# Minibinder interface with a HIT family protein

The target is a HIT family protein from Betaproteobacteria.

Target sequence: MNATLRRFNHPAALVREFEHWVVLIRPVQPTPLSCVIAARADVNSLGELEAAAGAQLPAEIAGFEAAVRRVAPAVRFNYLALMMVDPNPHFHAIPRYAAALSLDGIECRDTDFPRPVDVLRGLEIDAATLDRWRALLADRWTR

Starting binder sequence: MKLYFKKRKDTKKGIEVVKDILSKLRKLNERLMLKVDLEYAAGNVSEEVKQMAKMEKEVFAAIEVFTEILENLEEQLK

Folding the sequences together gives this model.
Amino acid sequence: MNATLRRFNHPAALVREFEHWVVLIRPVQPTPLSCVIAARADVNSLGELEAAAGAQLPAEIAGFEAAVRRVAPAVRFNYLALMMVDPNPHFHAIPRYAAALSLDGIECRDTDFPRPVDVLRGLEIDAATLDRWRALLADRWTR
Amino acid sequence: MKLYFKKRKDTKKGIEVVKDILSKLRKLNERLMLKVDLEYAAGNVSEEVKQMAKMEKEVFAAIEVFTEILENLEEQLK
């Protein structure tokens, strides 16, 4: 298991696991259901990934977006790949919301929409709520 | 030498405390990681940013220590 997966709390944060990619719920939730999509391979750049990993990514992204939309009214998705500290390929996957929403009884708003999201800012939710959000997303993933 | 609680309810309370600590540490770690990611991507390699990068590694090491503590406490309930 590569360091990225350990940093993002695999397996407790697990939403969905595929052959080449893993979806984990992020500890910091700038918007509800923000996740990391991390490569399983232990490599130091996107370009080092097997072609099969790249080929699977669109379907896995589509699955993520569909699962989020079954749970919350996301209108857009932002993907941020920086890898300046951790070179293992991973994407911060941030759903964007045009209006206030309620998730698991928590009132939320994407206050930056449609401007760039502040990925450092997080909703004030406890660990139990975060795990319930992880489970909601995991349960609505149909592939 | 292991940490033992006399009653199961005290072990369960200890588990809750450690989970809360881990939750806070993981949020801090992600914020440090992303802050350093963003500063480096912007070309800022100041000593302050380098210290944050070192702090991220120390916070992650602490996460691993508390994870072991949690696993030990959970094992005690079995």

All structures and binding effects here were computed rather than measured, and the predictions may be mistaken.

## The first helix against target Val85 and His92

Phenylalanine in place of the binder's Asp37 was disfavored by the calculation. The aspartate had hydrogen-bonded to the backbone of target Met84 and Val85. The ring still lay against target Leu82 and Met84 but could not make those bonds, which probably explains the loss.

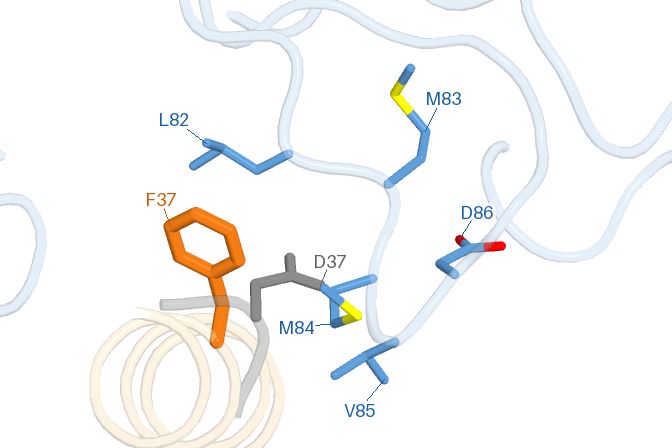
Phenylalanine in place of binder Asp37 near target Leu82, Met84 and Val85, with the old side chain gray, the new one orange and target residues blue. Throughout, dashed lines are the polar contacts of just the one model drawn; a bond that most other predictions lack is treated as absent in the text.

With lysine in place of the binder's Leu34, predicted binding was weaker. Lysine kept the leucine's packing against target His92 and Val119 and added a hydrogen bond to the histidine, but binder Met33 lost touch with target Phe8 and Val85. The new bond may not have repaid the cost of partly burying a charge.

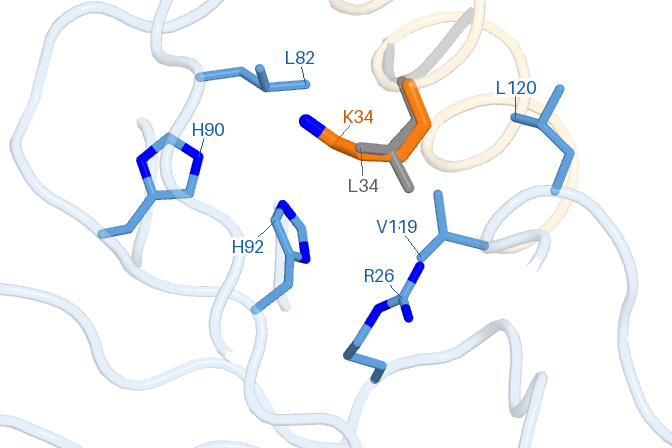
Lysine in place of binder Leu34, with target Arg26, His92 and Val119.

Tyrosine in place of the binder's Leu34 underperformed badly in silico. It retained the contacts with target His92 and Val119 and also reached Leu80 and Leu82. Touching more of the target did not help, perhaps because the rigid ring was too large for the site.

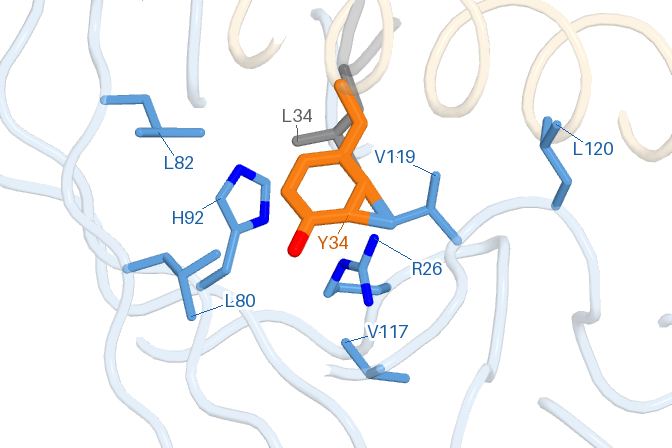
Tyrosine in place of binder Leu34, with target Leu80, Leu82, His92 and Val119.

## The first helix from target Arg7 to Leu120

Arginine in place of the binder's Asn29 was predicted to boost binding. The asparagine had only grazed target Arg7, whereas the longer arginine lay against it and hydrogen-bonded to its backbone. These gains apparently outweighed the closeness of like charges. Next door, binder Glu30 gained contact with target Pro27 and lost it with Phe8. This mutant became the running best.

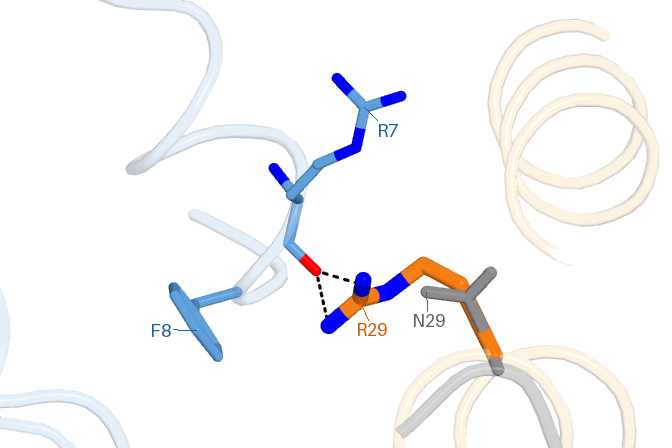
Arginine in place of binder Asn29, with target Arg7 and Phe8.

The calculation disfavored tyrosine in place of the binder's Arg26. The ring packed against target Asn9 and Pro27 as the arginine had, but the hydrogen bond to Asn9 disappeared. That bond seems to have mattered, and a new salt bridge between binder Arg29 and target Asp86 did not rescue the mutant.

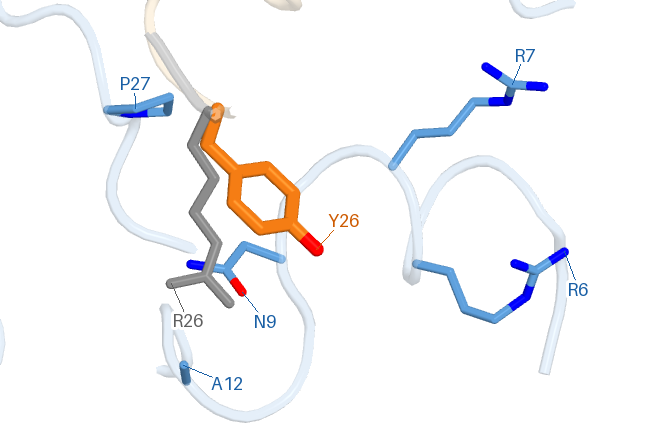
Tyrosine in place of binder Arg26, with target Arg7, Asn9 and Pro27.

Isoleucine in place of the binder's Met33 was predicted to be damaging. Methionine had spanned target Phe8 and Val85, while the shorter, branched isoleucine touched only the valine. Binder Asp37 also lost its packing against Val85. The position appears to need reach as well as a nonpolar side chain.

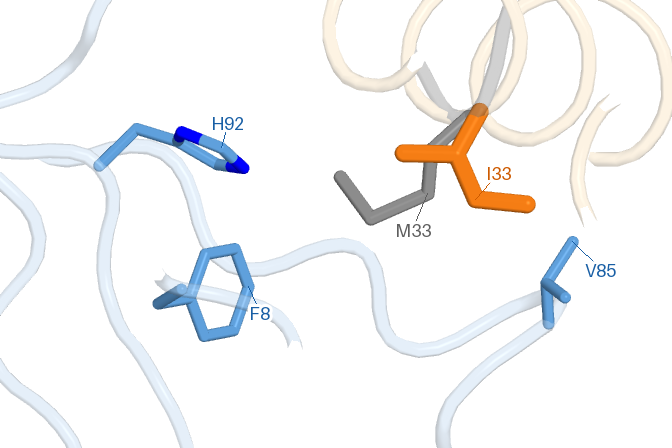
Isoleucine in place of binder Met33, with target Phe8 and Val85.

Methionine in place of the binder's Arg31 gave weaker predicted binding. The arginine had rested on target Val28 and donated a hydrogen bond to the backbone of Leu120. Methionine has no side-chain donor and made only glancing contact with either residue, so the likely cost was the loss of both anchoring and packing.

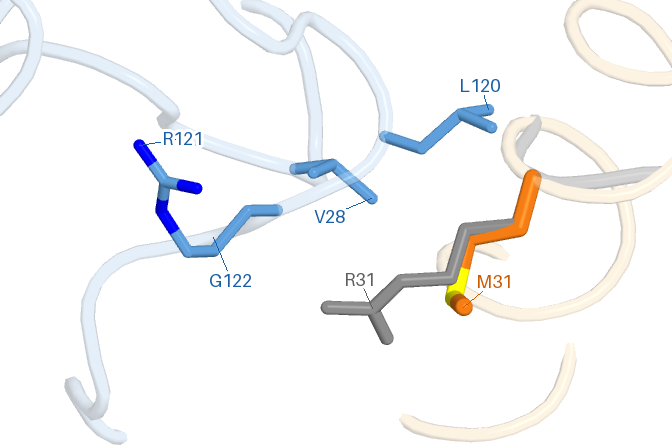
Methionine in place of binder Arg31, with target Val28 and Leu120.

Phenylalanine in place of the binder's Lys35 underperformed in silico. Both side chains packed against target Leu120, and binder Glu30 even regained its contact with target Phe8. The contacts do not account for this result.

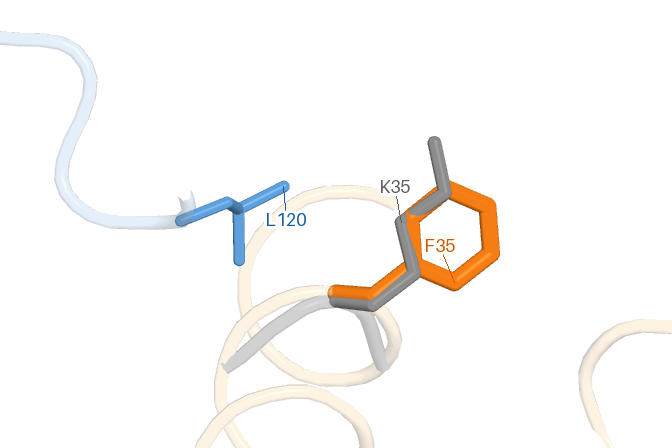
Phenylalanine in place of binder Lys35, with target Leu120.

## The surface around target Arg26, His92 and Met84

Tyrosine in place of the binder's Leu34, now in the design carrying Arg29, was predicted to diminish binding sharply. This time it hydrogen-bonded to target Arg26 and His92 and packed against both, as well as Val119. The ring had fared poorly with different sets of contacts, which points to its bulk as the problem.

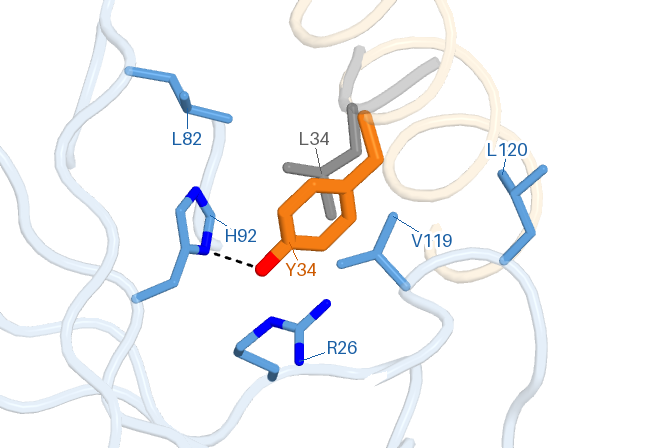
Tyrosine in place of binder Leu34, with target Arg26, His92 and Val119.

Glutamate in place of the binder's Leu34 was disfavored by the calculation. It formed a salt bridge with target Arg26 and stayed against Val119, but no longer touched His92. Both charges had now done worse than leucine here, suggesting that this partly nonpolar site does not repay the cost of stripping water from a charged group.

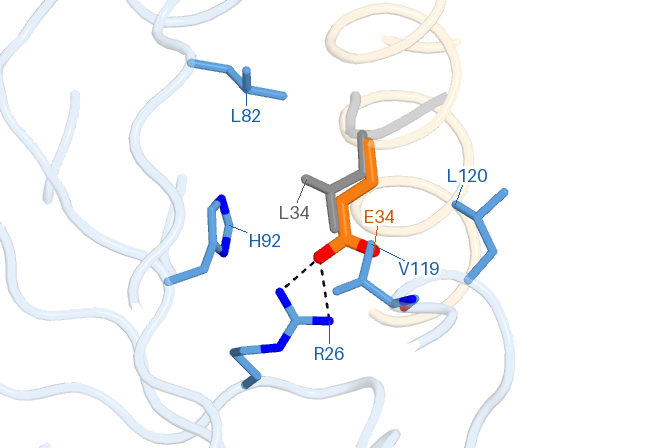
Glutamate in place of binder Leu34, with target Arg26, His92 and Val119.

Predicted binding was much weaker with isoleucine in place of the binder's Asp37. Isoleucine packed against target Leu82, Met84 and Val85, but the hydrogen bonds to the backbone of the latter two were gone. Binder Leu34, Val36 and Leu38 lost packing as well. Together with the phenylalanine mutant, this suggests that the aspartate's grip on the backbone is worth more than added nonpolar surface.

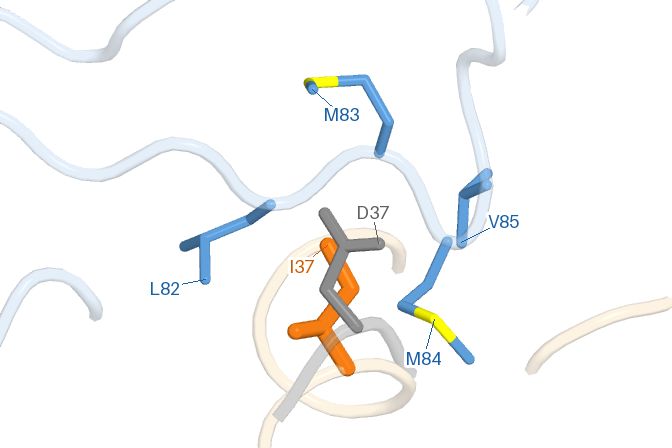
Isoleucine in place of binder Asp37, with target Leu82, Met84 and Val85.

Asparagine in place of the binder's Leu34 was predicted to be tolerated, with no clear gain or loss. It kept the contact with target Val119 and exchanged packing on His92 for hydrogen bonds to His92 and Arg26. Asparagine is neutral and close to leucine in size, which may be why it held up where charged or bulky residues had not. The running best kept Leu34.

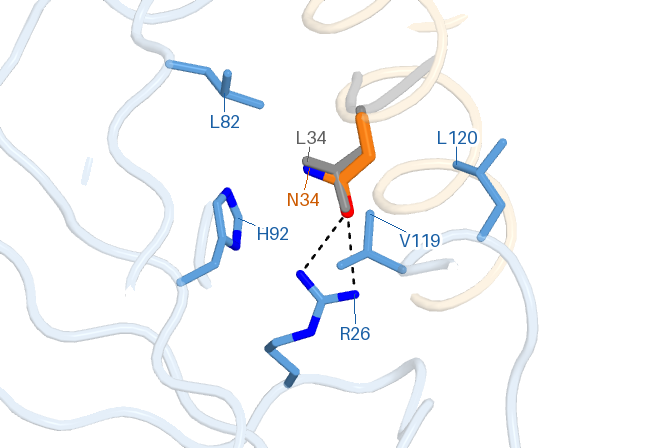
Asparagine in place of binder Leu34, with target Arg26, His92 and Val119.

## Both helices near target Arg7 and Pro27

Tyrosine in place of Lys57, on the binder's second helix, left predicted binding essentially unchanged. Each side chain only brushed target Arg7, so the position probably lies too far out to contribute much. The replacement was not kept.

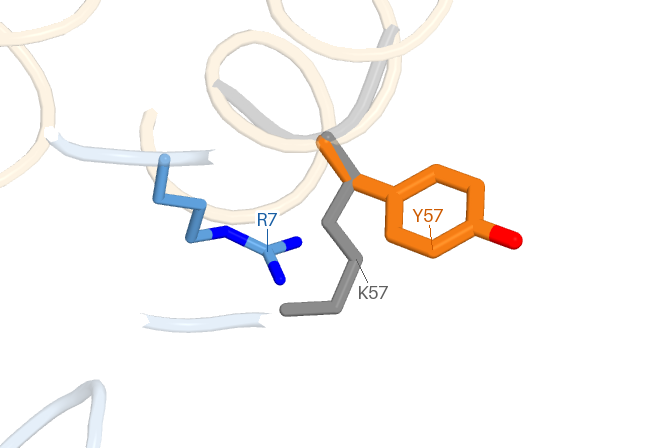
Tyrosine in place of binder Lys57, with target Arg7.

Aspartate in place of the binder's Glu30 outperformed the running best in silico. It preserved the salt bridge with target Arg26 and the packing against Pro27 and Val28, while giving up packing on that arginine and a hydrogen bond to the Val28 backbone. Binder Met33 gained contact with target Asp86. The contacts alone do not explain the gain, though a shorter, less flexible side chain may hold the salt bridge at lower cost. The running best now carried both Arg29 and Asp30.

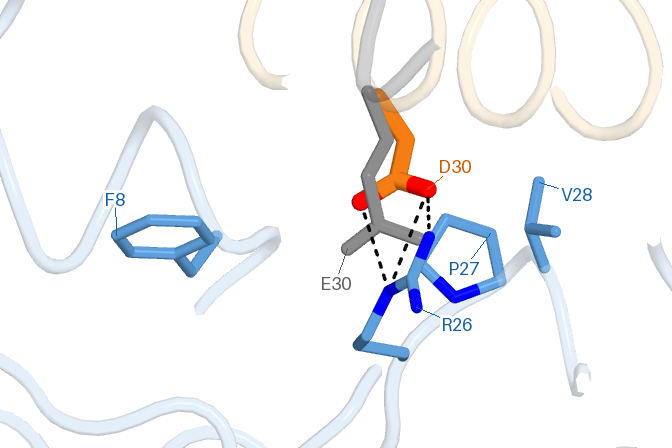
Aspartate in place of binder Glu30, with target Arg26, Pro27 and Val28.

On this background, tyrosine in place of the binder's Arg26 was again predicted to diminish binding. It packed against target Asn9 and Pro27 and found a hydrogen bond to the backbone of Arg6, while binder Met33 lost its contact with target Asp86. As before, the bond to Asn9 was missing, and the new one apparently could not stand in for it.

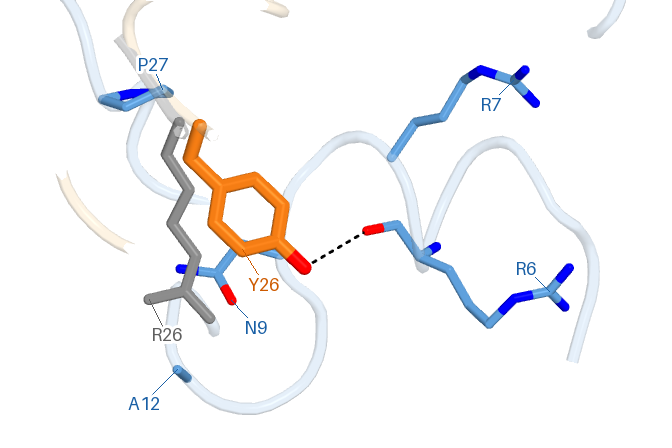
Tyrosine in place of binder Arg26, with target Arg6, Asn9 and Pro27.

Asparagine in place of the binder's Arg29, a return to the starting residue, was strongly disfavored by the calculation. The packing and backbone hydrogen bond with target Arg7 gave way to a faint contact, and binder Met33 no longer touched target Asp86. Binder Arg26 and Asp30 picked up hydrogen bonds to the backbone of target Arg7 and Val28, respectively, but these seemingly fell well short of compensating. Arg29 was retained.

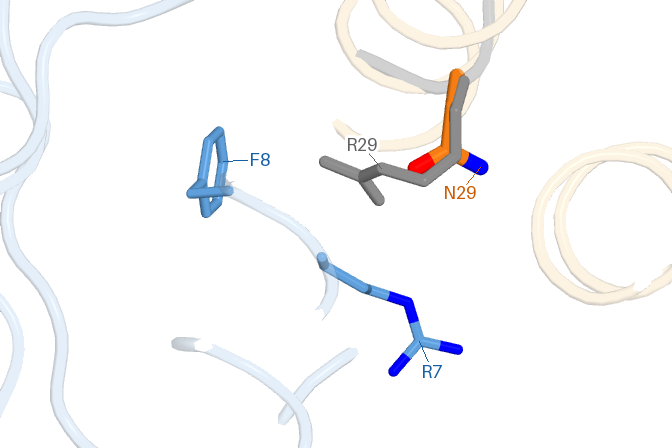
Asparagine in place of binder Arg29, with target Arg7 and Phe8.

## The final complex

The best design overall had arginine in place of Asn29 and aspartate in place of Glu30. It far outperformed the starting binder in silico, and its interface was predicted with confidence.

Final binder sequence: MKLYFKKRKDTKKGIEVVKDILSKLRKLRDRLMLKVDLEYAAGNVSEEVKQMAKMEKEVFAAIEVFTEILENLEEQLK

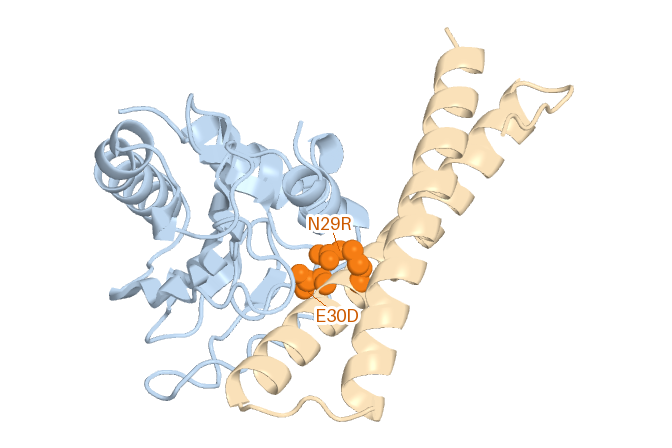
The whole final complex, with the target pale blue, the binder pale orange and the side chains that differ from the start as orange spheres.

## What the predictions favor against this target

The binder's first helix carried most of the interface, and the predictions favored side chains there that bond to the target's backbone: Arg29 to target Arg7, Arg31 to target Leu120, and Asp37 to target Met84 and Val85. They also preferred binder Arg26, bonded to target Asn9, and a short acid at position 30, paired with the target's Arg26.

Among the packing positions, 33 was best served by a long, flexible nonpolar residue reaching target Phe8 and Val85. Position 34 suited a medium-sized neutral residue, leucine or asparagine, beside target His92 and Val119. Binder Lys27, Val36, Leu38 and Tyr40 also touched the target, as did Glu56, Phe60 and Glu64 on the second helix, where they met target Arg6 and Arg7. None of these was varied, so their importance is untested.

The predictions argue against nonpolar residues at binder positions 31 and 37, isoleucine at 33, a charge at 34, and a side chain at 29 too short to engage target Arg7. They also discourage aromatic rings at 26, 34, 35 and 37, even where a ring touches more of the target.